The surface that the binder covers lies on the Ig-like domain of the synaptogenesis protein SYG-1 from Caenorhabditis elegans. It spans several strands and neighbouring loops, mixing small aliphatic side chains with polar and acidic ones. The binder is a 124-residue nanobody, numbered sequentially along its chain rather than by an antibody scheme. All structures and changes in binding described here are computed predictions, not laboratory observations.

Target sequence: PQINLTVASKLPLRENGSALLACNVNAKPLDNVKISWYKGNQKLRETGDTLTFETLKMEDHNRDIFCEATNEIGTTRGSIKLN

Starting nanobody: QVQLVESGGGLVQAGGSLTLSCVASGRFFSYYSFGWFRQAPGKEREFVAAISGDGGETNYADSVKGRFTISRDDAKNTVYLQMNSLKPEETAVYYCAAGINWERIVRKGISGYWGQGTQVTVSS

A model of the two together, with the target as the first chain:
């Protein structure tokens, strides 16, 4: 799968603001793609194509966020650093 | 995350009309594309209609085109499905789905978010 992980909501990110991240996956077949999200090494419960931060905290600054897309062919990871 | 709650289902006679609502929680409503899907007992979930994040694009299954209309009200965080000229074979649980990728929504909403569904029953 191919991944484009971006901040879909307005930039710049601000403490106490909110953020929406989008994991845009291009794969064949698209129907079989599973999505996983990670914050550093911690796997998150989210399995959709977006990850929402309702309130950004200071500890979120410079955190690595990963989106993994998996199908029968393999797994690809996209990454972004929050700043 | 986004949560979706459908309402407006019920019993209606064939040829009748019904309006479904899908209320989305959260502050990013305008970023999502939305779709309606339906599933009759023992059948696969099928696409009904979709509307893009900017509201500029809609798509309908051939079986409902001309009879169903999808719309959105961003001020109320709500998506609607107006269903006219209903047929008994349209009896199903109707689900609202959301996602940021338009193409994934129109292709069964695989990585989107789903509501719990609302029952529509069309009697002959």
């Amino acid at each position: 799968p191919q991944i484009n992980l971006t901040v879909a909501s307005k930039l710049p990110l601000r403490e106490n603001g909110s953020a929406l991240l989008a994991c845009n996956v291009n794969a064949k077949p698209l129907d079989n793609v599973k999505i996983s999200w990670y914050k550093g090494n911690q796997k998150l419960r989210e399995t959709g194509d977006t990850l929402t931060f309702e309130t950004l905290k200071m500890e979120d600054h410079n955190r690595d966020i990963f989106c993994e897309a998996t199908n029968e062919i393999g797994t690809t990871r996209g990454s972004i650093k929050l700043n | 995350q986004v949560q979706l709650v459908e309402s407006g289902g019920g019993l209606v006679q064939a040829g009748g009309s019904l309006t479904l609502s899908c209320v989305a929680s959260g502050r990013f409503f305008s970023y999502y594309s939305f779709g309606w899907f339906r599933q009759a007992p023992g059948k696969e979930r099928e696409f009904v209609a979709a509307i893009s994040g900017d509201g500029g694009e809609t798509n309908y299954a051939d079986s409902v085109k001309g009879r169903f209309t999808i719309s959105r009200d961003d001020a109320k965080n709500t998506v609607y499905l107006q269903m006219n000229s209903l047929k008994p074979e349209e009896t199903a649980v109707y689900y609202c789905a959301a996602g940021i990728n338009w193409e994934r929504i129109v292709r069964k909403g695989i990585s989107g978010y789903w509501g719990q569904g609302t029952q529509v029953t069309v009697s002959s």

Each variant is built on the incumbent, the best design so far, and compared with it. Mutations are always in the nanobody, and the target's residues are identified as such.

The first variant changes Y to R at position 31 in CDR1 and R to Q at position 104 in CDR3. Neither has assignable contacts, because the starting nanobody cannot be placed reliably on the target. The modelled interaction gets weaker. The placement stays uncertain, so the structure offers no explanation.

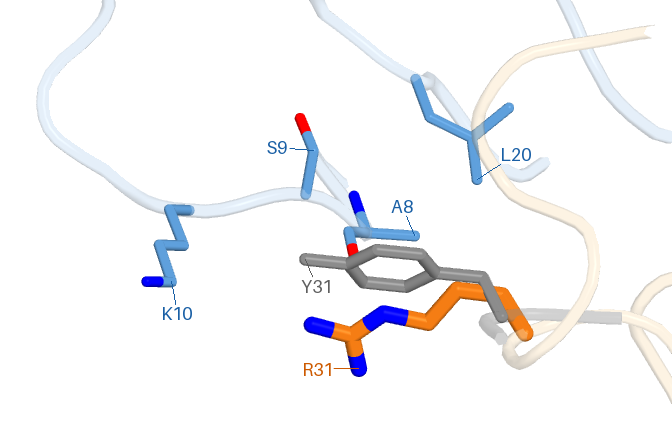
Y to R at position 31 near target A8, S9 and L20, with the old side chain gray, the new one orange and the target's residues blue. In every panel, a dashed line is a polar contact in that particular model; only those that persist from model to model count as bonds in the text.

From the same unplaced start, CDR3 takes R to S at position 107 and Y to R at position 113. The modelled interaction strengthens, and this variant becomes the incumbent. A definite pose emerges, in which S107 grazes target L30 and D31 while R113 forms a salt bridge with target E46. That charge pairing may help settle the loop, though neither mutation is tested alone.

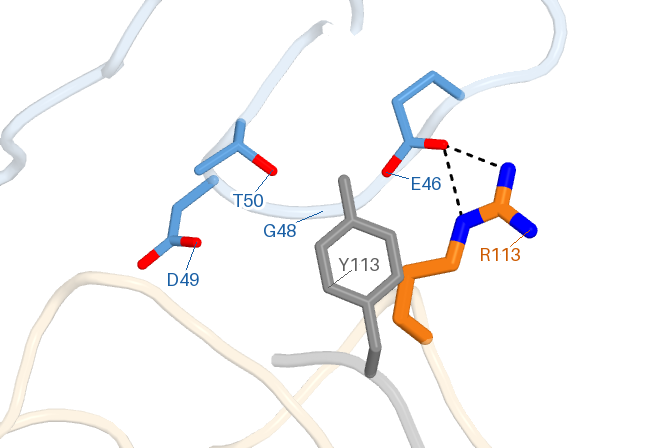
Y to R at position 113, with target E46, G48 and D49.

Next come G to D at position 26, which brushes target E54, and G to D at position 109, which brushes target L30 and D31. The modelled interaction is essentially unchanged, and the incumbent stays. D26 hydrogen-bonds to target T52 and D109 rests against target L30 and D31. Binder R27 gains a bond to target S18, but binder Q1 loses its own to target T52, so gains and losses may cancel.

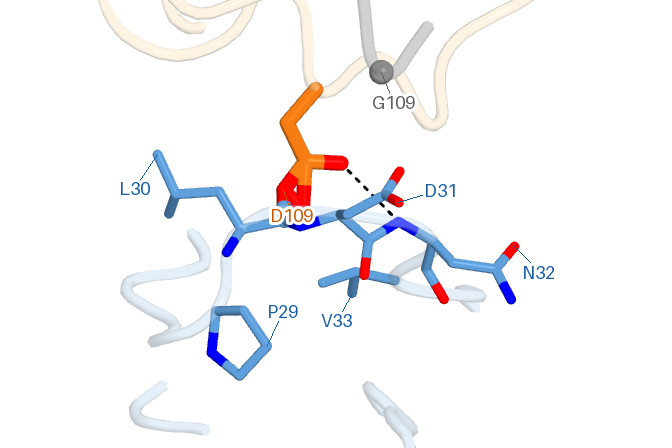
G to D at position 109, with target L30, D31 and N32.

Y to W at position 31 is paired with R to K at position 113. The tyrosine lies against target A8, S9 and L20, and the arginine pairs with target E46. The result is a weaker modelled interaction. No reliable pose remains, although both mutations are conservative; ring size or the reach of the charge could matter.

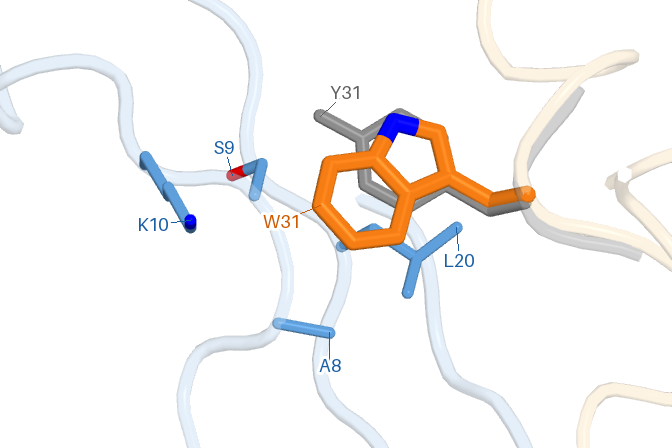
Y to W at position 31, with target A8, S9 and L20.

Another variant makes S to R at position 107, at the edge of target L30 and D31, and G to N at position 112, which skims target T47. The modelled interaction holds level, and neither is kept. R107 forms a salt bridge with target D31, while N112 finds no lasting partner. An added salt bridge need not pay, perhaps because water competes for exposed charges.

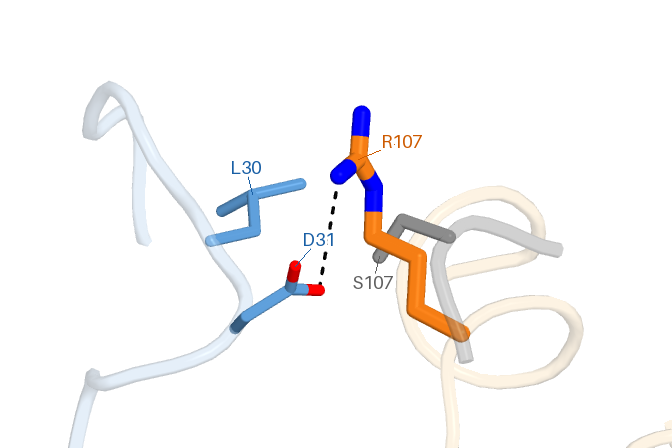
S to R at position 107, with target L30 and D31.

G to Y at position 26, beside target E54, accompanies R to A at position 113, the partner of target E46. Here the modelled interaction weakens. The pose becomes uncertain, possibly because alanine offers little contact or because tyrosine fits poorly where glycine sat.

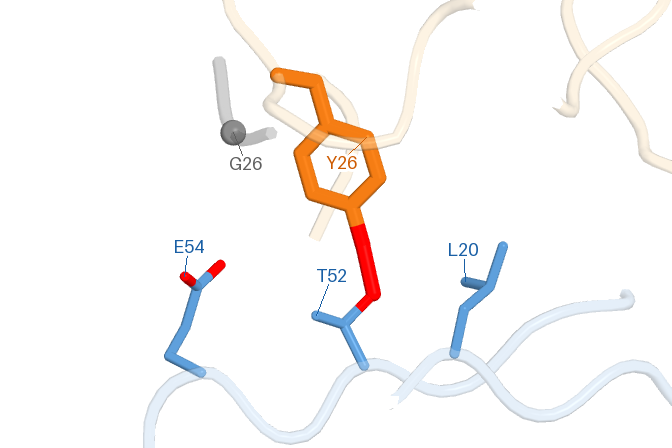
G to Y at position 26, with target L20, T52 and E54.

Two lightly engaged CDR3 residues change next: G to H at position 109, near target L30 and D31, and S to T at position 111, near target T47 and G48. The modelled interaction gets much stronger, and both are carried forward. H109 lies on target L30 and D31 and hydrogen-bonds to target N32. T111 packs against target I35 and bonds to target D49, including backbone to backbone. Binder I100, N101 and R104 gain contacts at target N24 and V25, while Q1 and N101 lose earlier bonds. The loop appears to reseat as a whole, plausibly helped by threonine's preference for an extended backbone.

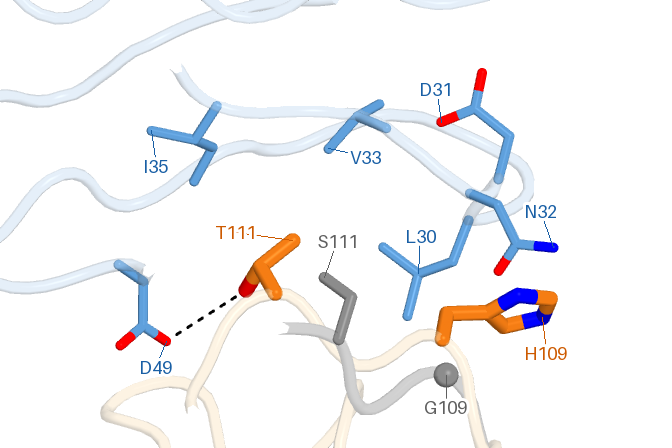
G to H at position 109 and S to T at position 111, with target L30, D31, I35 and D49, the old binder laid onto the new pose.

F to Y at position 28 alters a ring lying across target S9, S18, A19, L20 and T52, while G to S at position 53 alters a CDR2 residue with no stable contact. A stronger modelled interaction makes this the incumbent. Y28 keeps most of the packing and adds hydrogen bonds to target S18 and the backbone of target A19. S53 remains disengaged, so the new hydroxyl on the ring is the likelier, though unproven, cause.

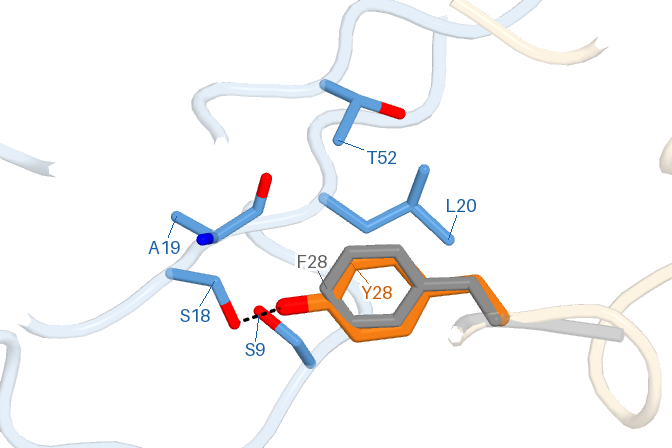
F to Y at position 28, with target S9, S18, A19, L20 and T52.

That residue changes again, Y to H at position 28, alongside Y to F at position 32, where tyrosine packs on and hydrogen-bonds to target T50. The modelled interaction weakens sharply. H28 still bonds to target S18 but loses target S9, T52 and the backbone bond to A19, while F32 keeps only its packing. Both sites seem to need tyrosine's reach and hydroxyl.

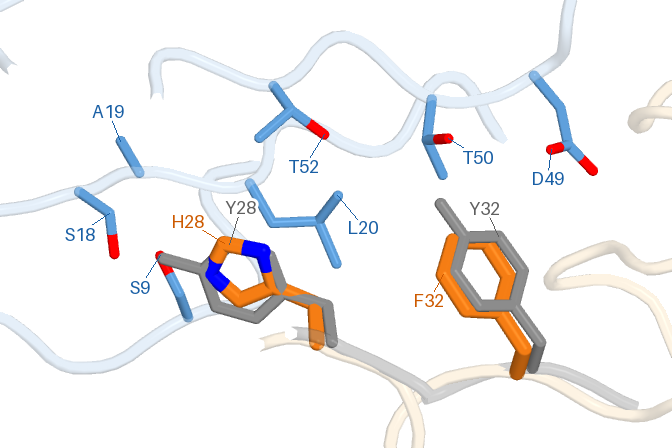
Y to H at position 28 and Y to F at position 32, with target S18, L20 and T50.

I to T at position 100 is combined with T to N at position 111. Both old residues bond to target D49; the isoleucine also covers target A22 and N24, and the threonine target I35. The modelled interaction becomes far weaker. T100 and N111 each form a new hydrogen bond, to target D49 and the backbone of V33 respectively, but isoleucine's packing disappears. Polar contacts are probably a poor exchange for it.

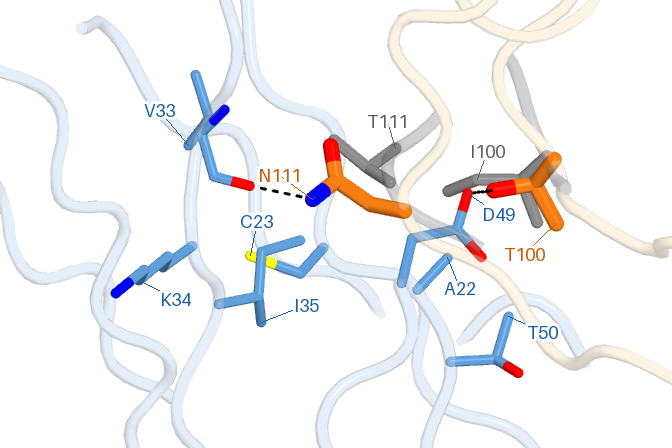
I to T at position 100 and T to N at position 111, with target A22, V33, I35 and D49.

In CDR1, Y to I at position 31 and Y to N at position 32 replace the rings on target A8, S9 and L20 and on target T50. There is a large drop in the modelled interaction. The nanobody can no longer be placed with confidence, suggesting that one or both rings anchor it.

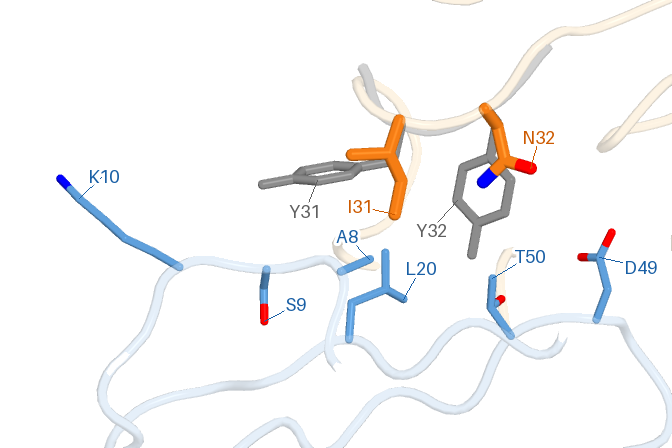
Y to I at position 31 and Y to N at position 32, with target A8, L20 and T50, the variant laid onto the earlier design's pose.

K to G at position 108 removes a side chain that just reaches target N32, and R to F at position 113 removes the salt bridge to target E46. The modelled interaction grows stronger, and the incumbent takes both. G108 makes no persistent contact, F113 lies on target G48, and binder Q1 gains a bond to the backbone of target T50. The salt bridge is thus dispensable in this setting, perhaps because glycine leaves a flat surface for a ring.

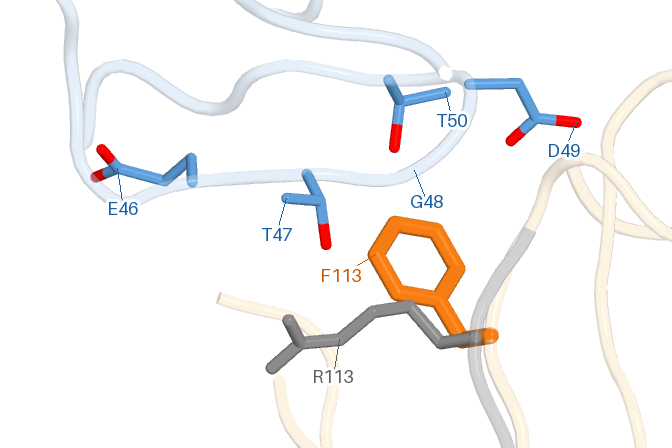
R to F at position 113, with target E46, G48 and D49.

G to N at position 99 and G to Q at position 112 enlarge residues that skim target D49 and, for the latter, G48. The modelled interaction gets much weaker. N99 adds little, while Q112 bonds to target T47 and T50. Binder Q1 loses its hold on target E46, T50 and T52, so the added bulk may displace the nanobody's N-terminus.

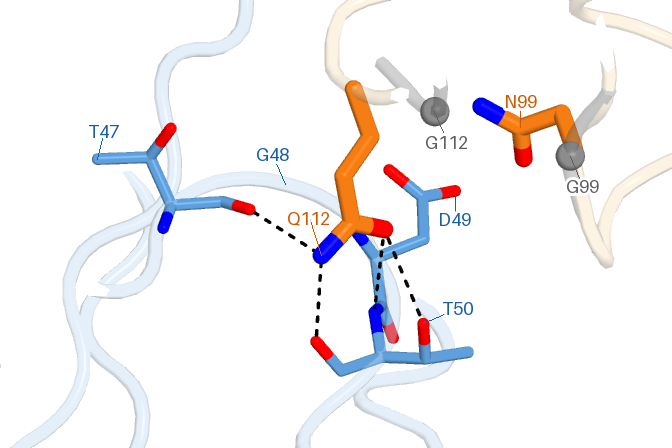
G to N at position 99 and G to Q at position 112, with target T47, D49 and T50, the old binder laid onto the new pose.

Y to Q at position 32, on target T50, comes with H to T at position 109, on target L30 and D31. This greatly weakens the modelled interaction. T109 retains those contacts, but Q32 only grazes target D49 and T50, and binder Y31 and Q1 each lose a contact. Removal of the tyrosine is the more visible explanation.

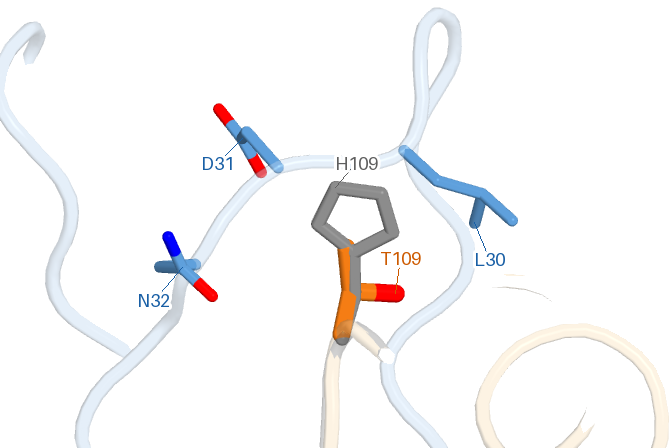
H to T at position 109, with target L30, D31 and N32.

R to V at position 104 replaces a residue that packs on target L30 and bonds to the backbone of target V25 and D31. With it comes G to Y at position 112, near target G48 and D49. A far weaker modelled interaction follows. Y112 covers target I35, G48 and D49, but V104 loses touch and binder Q1 again loses its backbone bonds. Valine presumably lacks the length and hydrogen-bond donors this site uses.

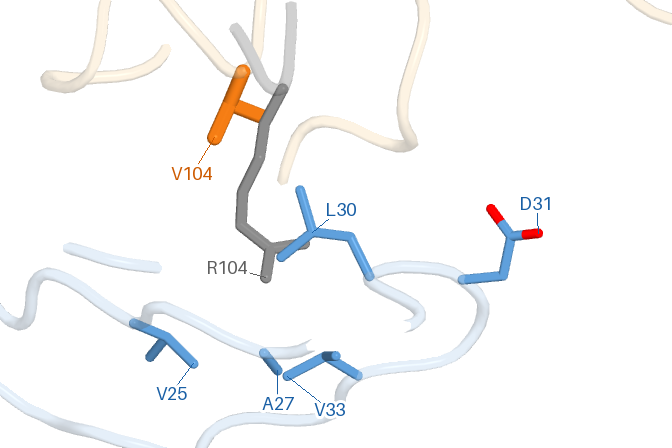
R to V at position 104, with target V25, L30 and D31.

G to R at position 99, next to target D49, joins I to L at position 100, on target A22, N24 and D49. The modelled interaction falls steeply. No dependable pose survives despite the nearby acid, which may reflect crowding by arginine or leucine's different branching.

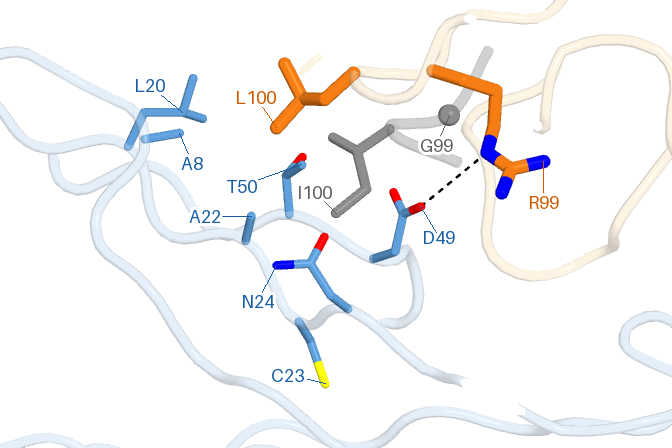
G to R at position 99 and I to L at position 100, with target A22, N24 and D49.

Y to W at position 31 and Y to F at position 32 are now combined, at the rings on target A8, S9 and L20 and on target T50. The modelled interaction is weaker. Both new rings keep the packing, but the hydrogen bond to target T50 is gone, a likely contributor.

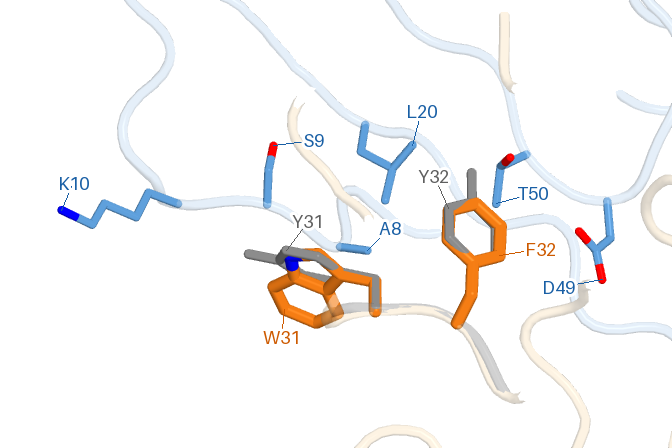
Y to W at position 31 and Y to F at position 32, with target A8, L20 and T50.

Y to K at position 28 changes the ring around target S18, A19 and L20, and T to Y at position 111 changes the residue at target I35 and D49. The modelled interaction ends up much weaker. The pose is unresolved; lysine probably cannot replace a broad ring, and tyrosine may overfill threonine's place.

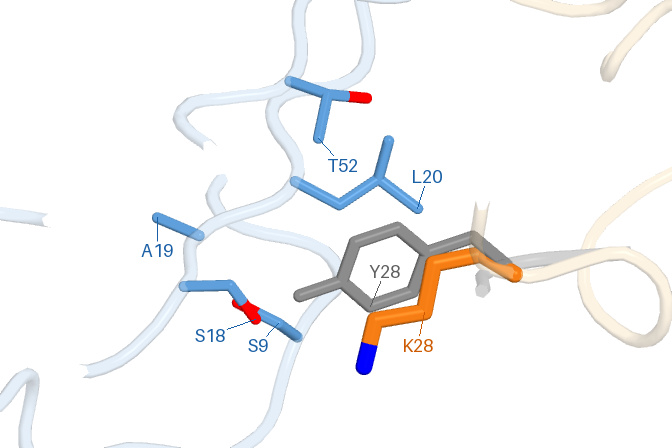
Y to K at position 28, with target S9, S18, A19, L20 and T52.

The best design overall differs from the start at Y28, S53, S107, G108, H109, T111 and F113. Its interface is predicted with confidence, and its modelled interaction is far stronger than the starting nanobody's.

Final nanobody: QVQLVESGGGLVQAGGSLTLSCVASGRYFSYYSFGWFRQAPGKEREFVAAISSDGGETNYADSVKGRFTISRDDAKNTVYLQMNSLKPEETAVYYCAAGINWERIVSGHITGFWGQGTQVTVSS

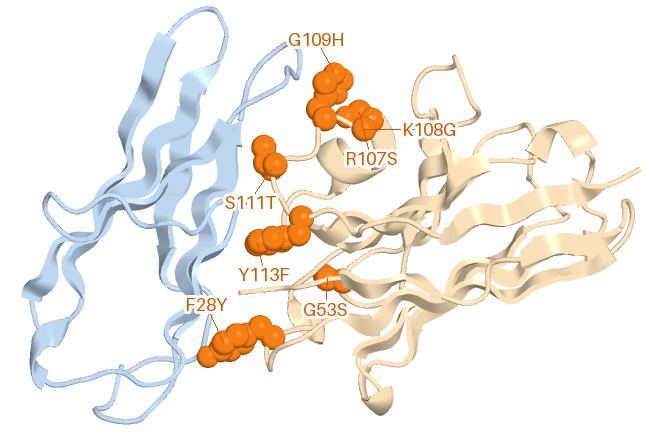
The final complex, with the target pale blue, the binder pale orange and side chains that differ from the start as orange spheres.

Because mutations come in pairs, individual preferences remain inferences. In CDR1, the predictions favor tyrosines at positions 28, 31 and 32, covering target S9, L20 and T50, with hydroxyls available at 28 and 32. In CDR3 they favor isoleucine at 100 over target A22 and N24, a long hydrogen-bond donor at 104 for the target backbone, and histidine at 109 on target L30 and D31. Compact threonine suits 111, at target I35 and D49, and phenylalanine suits 113, over target G48. Binder R27 and N101 add polar contacts to target E54 and N24. The predictions argue against enlarging the glycines at 99 and 112 in this pose, dislodging binder Q1, or giving up close packing for extra charges and hydrogen bonds.